Mutating a nanobody against a DUF7344 protein

The target was a DUF7344 domain-containing protein from Haladaptatus sp. W1.

Target sequence: MVHLLQHEHHRAIISYFDQKTTDSAVFDDLVEYIVSSDLKRGAKSAERREQVTIELLHSHLPRLADADVLEYDPRSETVRYWGNS

Starting nanobody, numbered sequentially along the chain: QVQLQQSGGGLVQAGGSLRLSCAASGRTFTIILTGWFRQAPGKEREFVGGISSSGGSTTYADSVRGRFTISRDDAKATVYLQMNSLKPEDTAVYYCATLIRDLSGGPPRLQVIWGQGTQVTVSS

The predicted pose of the binder on its target:
Amino acid sequence: MVHLLQHEHHRAIISYFDQKTTDSAVFDDLVEYIVSSDLKRGAKSAERREQVTIELLHSHLPRLADADVLEYDPRSETVRYWGNS
Amino acid sequence: QVQLQQSGGGLVQAGGSLRLSCAASGRTFTIILTGWFRQAPGKEREFVGGISSSGGSTTYADSVRGRFTISRDDAKATVYLQMNSLKPEDTAVYYCATLIRDLSGGPPRLQVIWGQGTQVTVSS
Repeated sequence: MVHLLQHEHHRAIISYFDQKTTDSAVFDDLVEYIVSSDLKRGAKSAERREQVTIELLHSHLPRLADADVLEYDPRSETVRYWGNS
Repeated sequence: QVQLQQSGGGLVQAGGSLRLSCAASGRTFTIILTGWFRQAPGKEREFVGGISSSGGSTTYADSVRGRFTISRDDAKATVYLQMNSLKPEDTAVYYCATLIRDLSGGPPRLQVIWGQGTQVTVSS
């Protein structure tokens, strides 16, 4: 599981739930958190959001779920976080 | 509340060796993963390698494979980066980051904690 620390977005997701007192989040709240924590400038917000949405949905959430850190329900668009339990 | 203290580093000639340390301290916690990163001037931070607490499996970036070794001492809550056959290209500030489970109160919490960084300079 060493690769969980390698990607900055994985670290950002863990940090999000560390700051909150809840163990669930709406998918879009994670997207906004990642977008706001990136230091890139000049890019249009809509394009950046779309890129982060794709990465979160197809890479980050699946990898974190495989590690039993969280689970994602695409029907409700909700992430349940297990790192606090 | 958990802190990482890095030590080691310094100036060494090409071909030399250094050992970096990353010691965790604080109240009740368990270490899950530790990774080493480095950042050279004007470059983005890059992953060097890491070690899991469960099973002790290690992973290394291609640029350091065969030259760097990561180990741990669980009694001291310390992870080491042994750097051999150093090259000028290895010059950077080295950081450790640790994924911990904090057990020091209410529900257990996952946290990513960063060390302060240590300079490694390899001269030719």

All structures and binding outcomes here were estimated by computation, and none was measured.

The first design combined S52T and S57K in CDR2, and its predicted binding was weaker than that of the starting nanobody. Both serines had only grazed the target's Val2, and with a branched threonine and a long, charged lysine in their places, the binder could not be positioned reliably. Neither mutation could be blamed alone, and both were dropped.

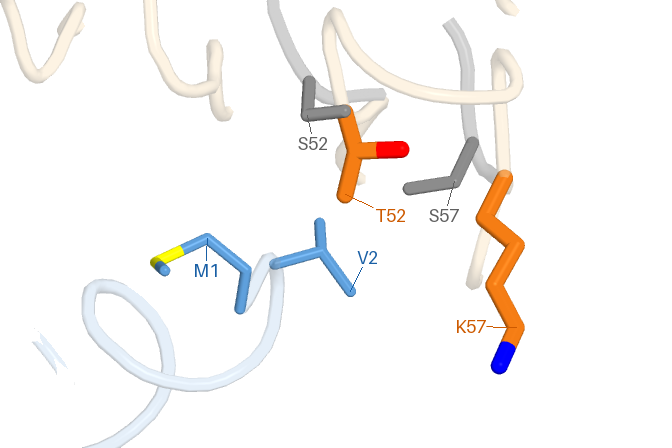
S52T and S57K near target Met1 and Val2, with old side chains gray, new ones orange and target residues blue. Throughout, dashed lines are the polar contacts of just the one model drawn; the description keeps to bonds found in a majority of the models.

The next design modeled S52E, which appeared to enhance binding. Where serine had scarcely reached the target, the longer glutamate packed against the target's Met1 and hydrogen-bonded to its backbone. This hold on the start of the chain probably outweighed a lost contact between binder Leu33 and target Leu4. The variant became the best design so far.

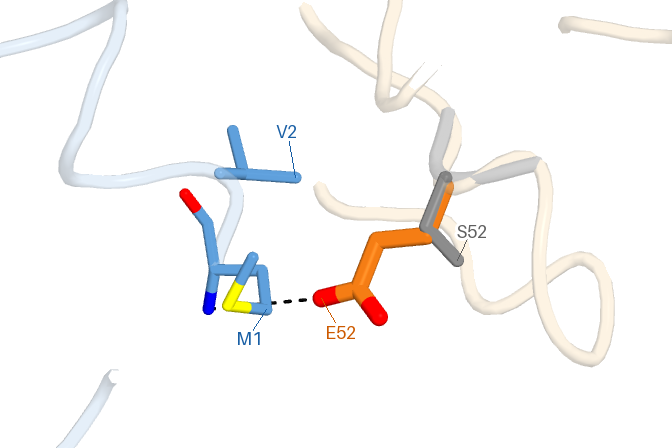
S52E beside target Met1 and Val2.

With P108Q and L110Y added in CDR3, the complex was predicted to form far less readily. Binder Pro108 had only skimmed the target's C-terminal tail, but Leu110 had packed on that tail's Gly83 and made backbone hydrogen bonds to Gly83 and Asn84. No dependable complex emerged. Position 110 had more to lose, although the pair did not separate the two effects, and both were discarded.

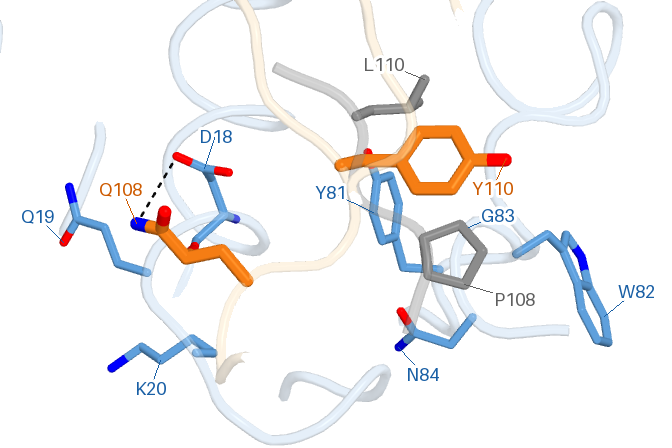
P108Q and L110Y near target Asp18, Tyr81, Gly83 and Asn84.

Versus the best design so far, L110H alone was computed to be a much weaker binder. It had no trustworthy placement, so a change at this position was enough to unsettle the model. Histidine has the same backbone groups as leucine, suggesting that the leucine side chain helped hold them against the target's tail.

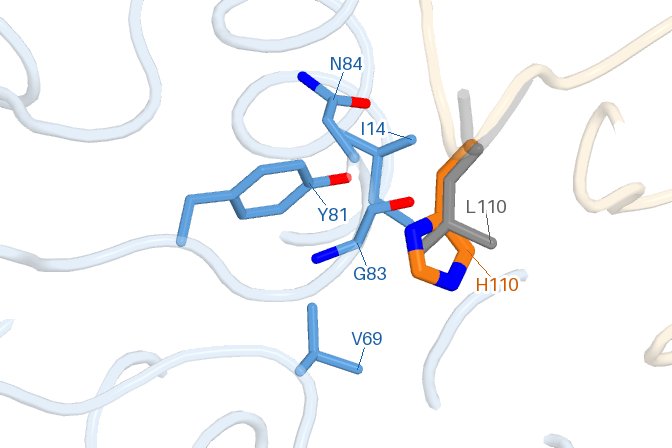
L110H laid onto the earlier pose, with target Ile14, Gly83 and Asn84.

For predicted binding, L99Y in CDR3 was highly detrimental. Binder Leu99 had nestled against the target's Leu4, Leu5 and Ile14, a hydrophobic patch formed by helical residues. Tyrosine left the binding geometry uncertain, perhaps because its rigid ring and hydroxyl fitted poorly among those aliphatic side chains.

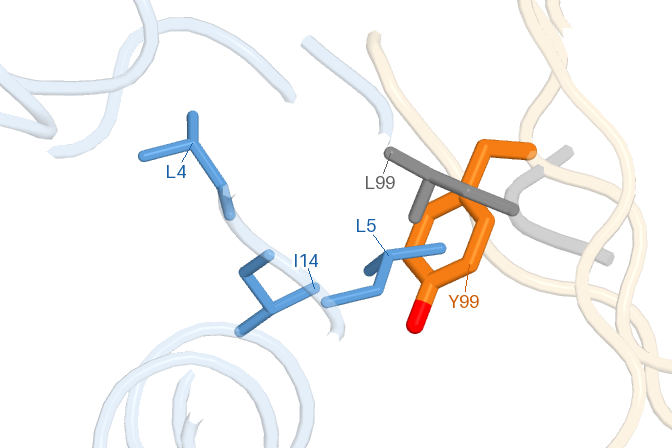
L99Y with target Leu4, Leu5 and Ile14.

L99D was assessed next, and its modeled binding was far weaker than that of the best design so far. No convincing arrangement was found. Aspartate would put a charge against the same greasy patch, shedding water with no partner to compensate.

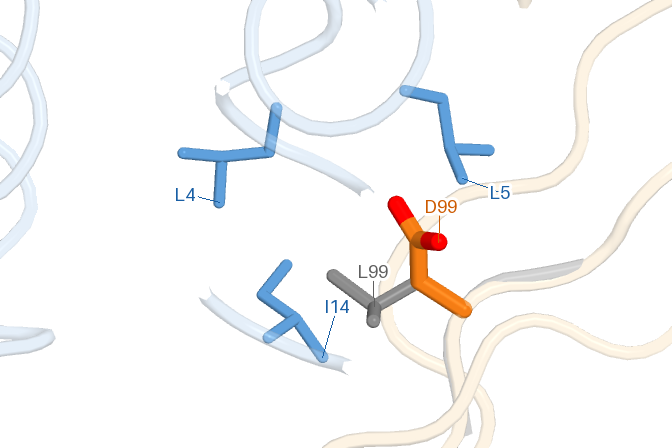
L99D laid onto the earlier pose, with target Leu4, Leu5 and Ile14.

When G35L in CDR1 was modeled, it appeared to impair binding severely. Binder Gly35 had lain just within reach of the target's Leu5. A leucine might have added hydrophobic contact, but the variant had no reliable fit, suggesting too little room for it.

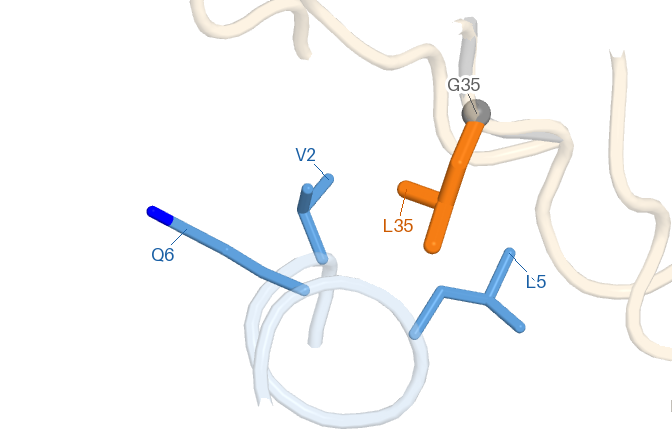
G35L laid onto the earlier pose, with target Val2, Leu5 and Gln6.

With L33D in CDR1, the complex was expected to form about as readily as before. Binder Leu33 had packed against the target's Met1, Val2 and Leu5, whereas aspartate kept Leu5 and hydrogen-bonded to the target's His3. Binder Leu110 gained contact with target Val69, while binder Phe47 and Leu99 lost target Val2 and Ile14, respectively. The gains and losses apparently balanced, and the mutation was not kept.

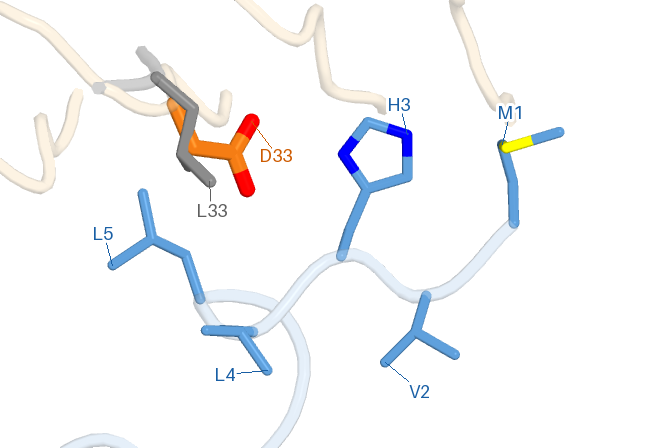
L33D with target Met1, Val2, His3 and Leu5.

Against the best design so far, the L99M variant was predicted to be much the weaker binder. Methionine is hydrophobic and close to leucine in size, yet it gave no credible complex. The target's Leu4, Leu5 and Ile14 therefore seemed to require leucine's branched shape as well as its greasiness.

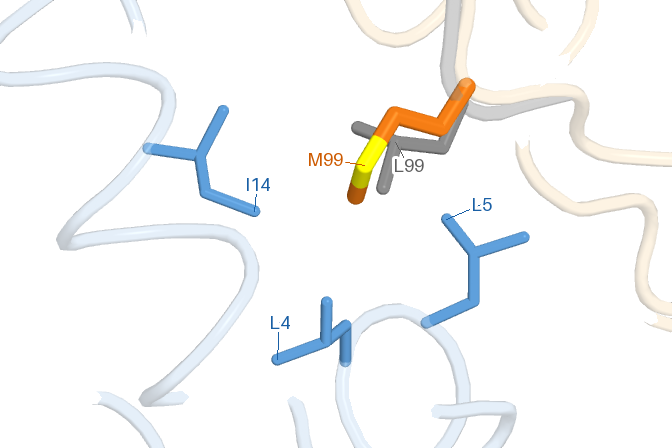
L99M laid onto the earlier pose, with target Leu4, Leu5 and Ile14.

For modeled binding, G50R in CDR2 was very harmful. Binder Gly50 had lightly brushed the target's Val2, and with arginine the binder found no clear position. A long, charged side chain probably crowded the space occupied by the target's N-terminus.

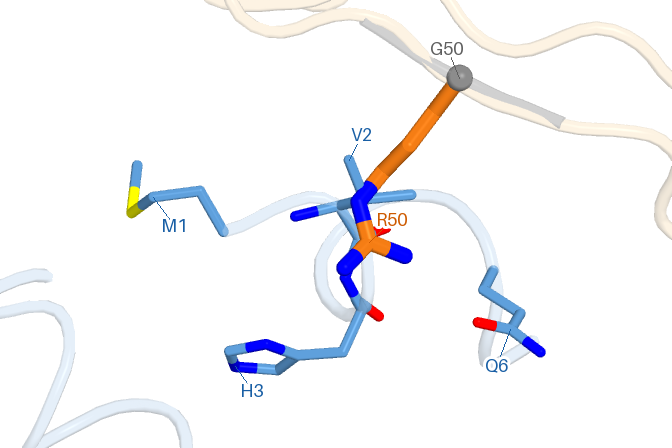
G50R laid onto the earlier pose, with target Met1, Val2, His3 and Gln6.

The next design carried R101K in CDR3, and its predicted binding was stronger than that of the best design so far. Arginine had hydrogen-bonded to the backbone of the target's Gly83, while lysine reached the backbones of both Gly83 and Ser85. Its compact amino group may have fitted better among the tail's oxygens. Contact with target Ile14 also passed from binder Leu99 to Leu110. R101K was carried forward with S52E.

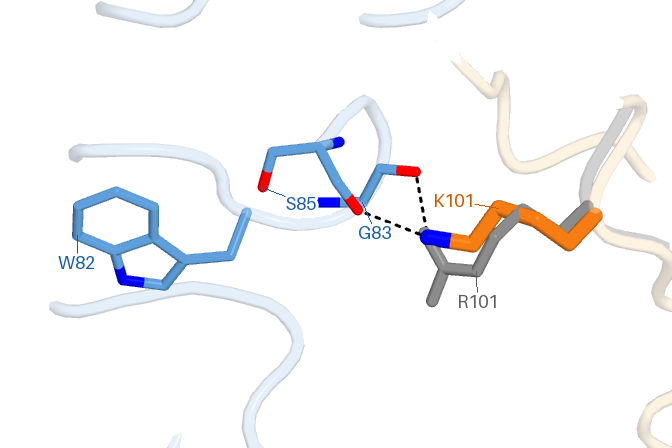
R101K with target Trp82, Gly83 and Ser85.

Modeled on this new background, G50N appeared to weaken binding greatly. Asparagine is neutral and much smaller than arginine, but it too left the complex unresolved. That pointed to a shortage of space beside the target's Val2 more than to charge.

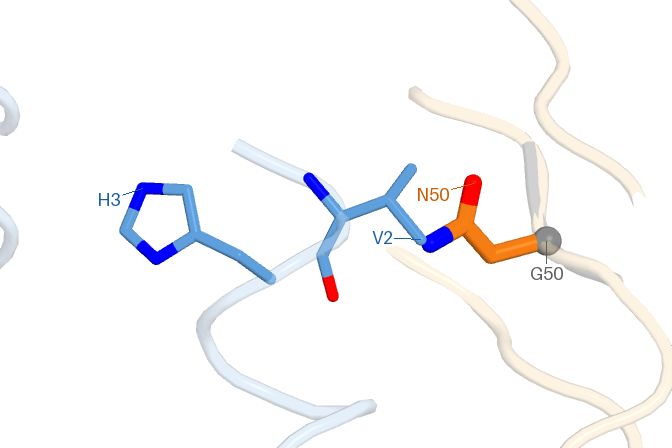
G50N laid onto the earlier pose, with target Val2 and His3.

When the binder underwent T59V in CDR2, the complex was predicted to form much less readily. Threonine had packed against the target's Val2, which the similarly sized valine hardly reached. Binder Leu99 lost target Leu4, although binder Glu52 and Val112 gained target Val2 and Ile14, respectively. The threonine hydroxyl may have mattered, but these small shifts did not explain so large a loss.

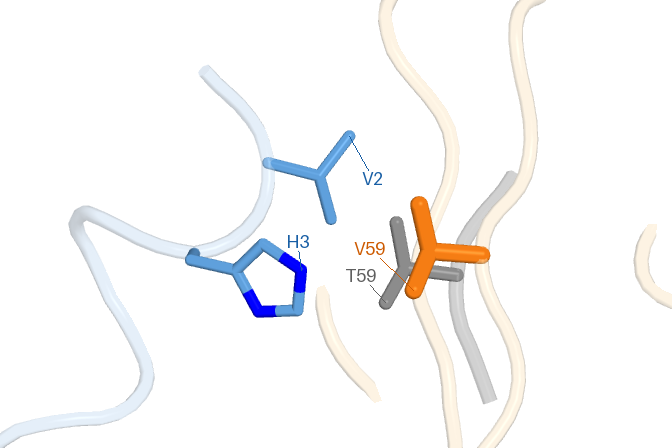
T59V with target Val2 and His3.

Compared with the best design so far, G50F was expected to bind far more weakly. A hydrophobic ring might have suited the target's Val2, but no reliable placement resulted. Charged, polar and aromatic replacements had now fared alike, consistent with binder Gly50 serving to leave room.

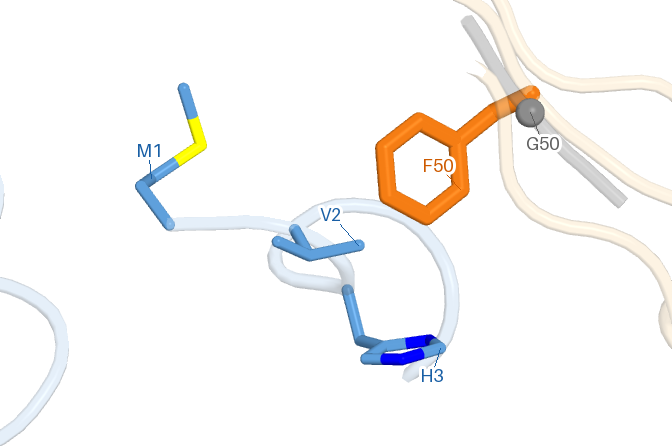
G50F with target Met1, Val2 and His3.

For computed binding, E52H was strongly detrimental. Histidine still rested against the target's Met1 but lacked the hydrogen bond to its backbone, and binder Leu99 and Leu110 lost target Leu4 and Ile14, respectively. Reaching Met1 seemed insufficient without the carboxylate, a good partner for hydrogen-bond donors at a chain's start.

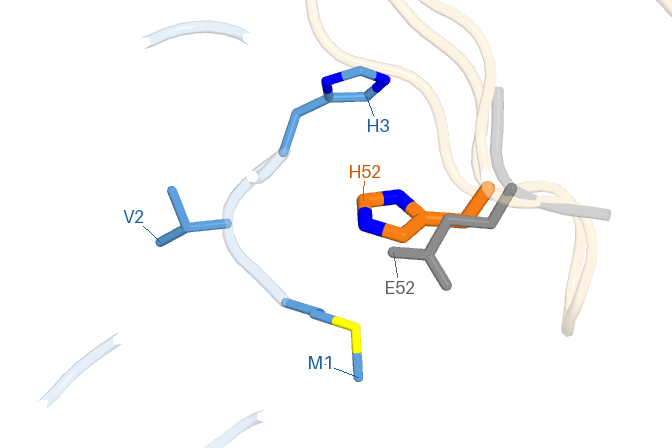
E52H with target Met1, Val2 and His3.

L99F was then assessed, and its predicted binding fell far below that of the best design so far. Leucine had been packing against the target's Leu4 and Leu5, and phenylalanine yielded no well-defined complex. Since this ring lacks tyrosine's hydroxyl, shape again looked like the obstacle.

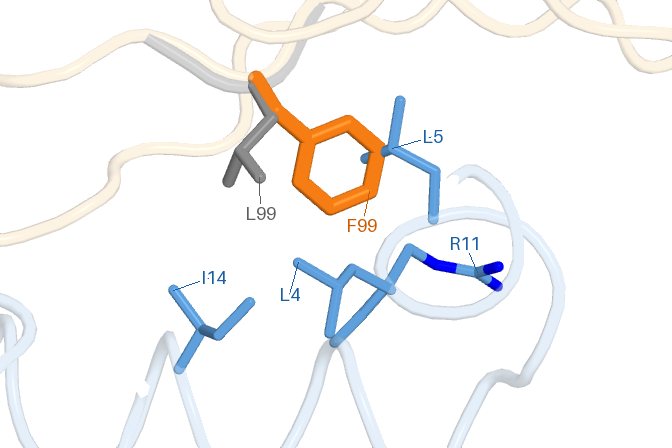
L99F laid onto the earlier pose, with target Leu4, Leu5, Arg11 and Ile14.

L33I in CDR1 and P107V in CDR3 were modeled together and appeared to improve binding. Binder Ile33 retained the target's Met1, Val2 and Leu5 and added Leu4, while Val107 packed against the target's Asn84, which proline had only skimmed. Target Leu5 gained contact with binder Ala97 and lost it with Leu99. Closer packing at either end of the target could have accounted for the gain, so neither mutation earned sole credit. Both joined the best design so far.

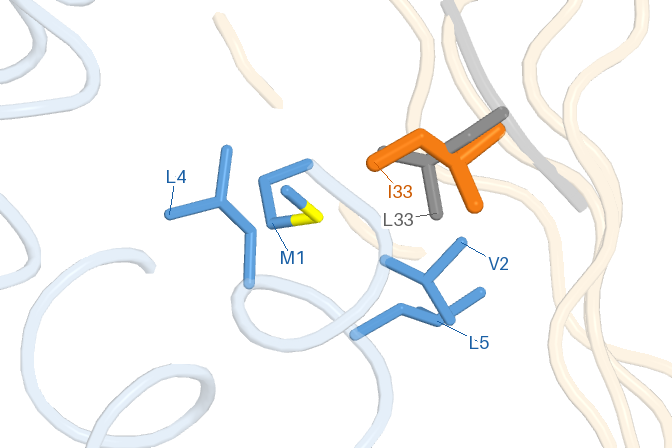
L33I with target Met1, Val2, Leu4 and Leu5.

With R109G in CDR3, the complex was expected to form less readily. Arginine had held the target's Asp18 through a salt bridge, packing and a hydrogen bond to its backbone, whereas glycine merely brushed target Gly83 and Asn84. Binder Gln111 also lost its hydrogen bond to Asp18, and Leu110 lost its hold on target Ile14 and Asn84. The arginine probably steadied the surrounding loop, and it was retained.

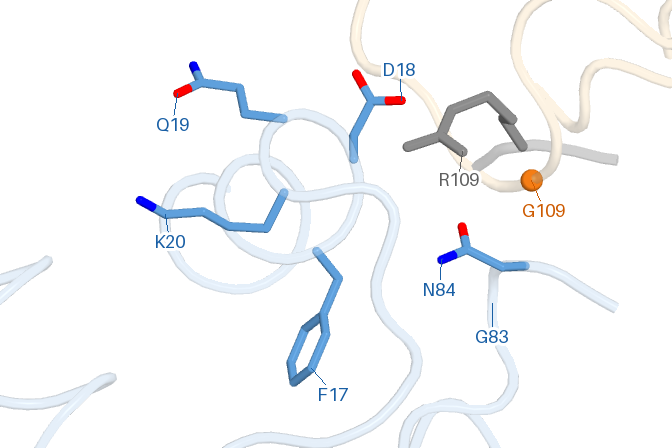
R109G with target Asp18, Gly83 and Asn84.

Retried on the best design so far, L110H was predicted to be much the weaker binder. This time the altered contacts could be read: histidine gave up the target's Ile14, Gly83 and Asn84 for packing on Val69 and a backbone hydrogen bond to Tyr81. Binder Arg109 gained target Asp23 and Tyr81, and binder Val112 gained Ile14, but binder Lys101 lost its bonds to the tail and Phe37 lost target Gln6. The new contacts apparently could not replace the grip on the tail.

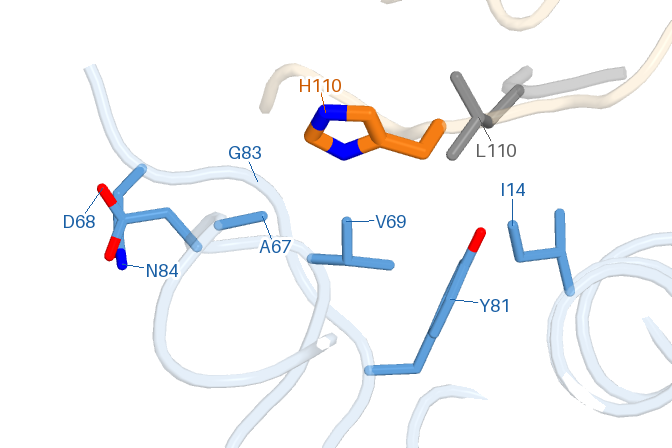
L110H with target Ile14, Val69, Tyr81, Gly83 and Asn84.

The best design overall carried L33I, S52E, R101K and P107V, and was predicted to bind far better than the starting nanobody, with a confidently modeled interface.

Final sequence: QVQLQQSGGGLVQAGGSLRLSCAASGRTFTIIITGWFRQAPGKEREFVGGIESSGGSTTYADSVRGRFTISRDDAKATVYLQMNSLKPEDTAVYYCATLIKDLSGGVPRLQVIWGQGTQVTVSS

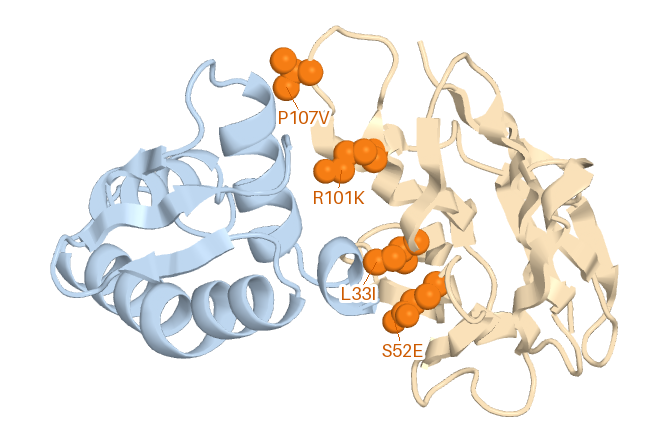
The whole final complex, with the target pale blue, the binder pale orange and the side chains changed from the start as orange spheres.

The predictions favored a binder that held both ends of this target. At the N-terminal end, they favored branched aliphatic side chains at binder positions 33 and 99 against target Leu4 and Leu5, flanked by framework Phe37 and Phe47. Position 33 tolerated change, whereas 99 accepted none of the replacements for leucine. Glutamate was preferred at 52 to bond with the backbone of target Met1, and threonine at 59 beside target Val2. At the C-terminal tail, the predictions favored binder Lys101 and Leu110 for their hydrogen bonds and packing, with Val107 alongside and Arg109 paired with the target's helical Asp18. They argued against filling the space at binder Gly35 or Gly50, putting rings at 99 or 110, or removing the charged side chains at 52 and 109.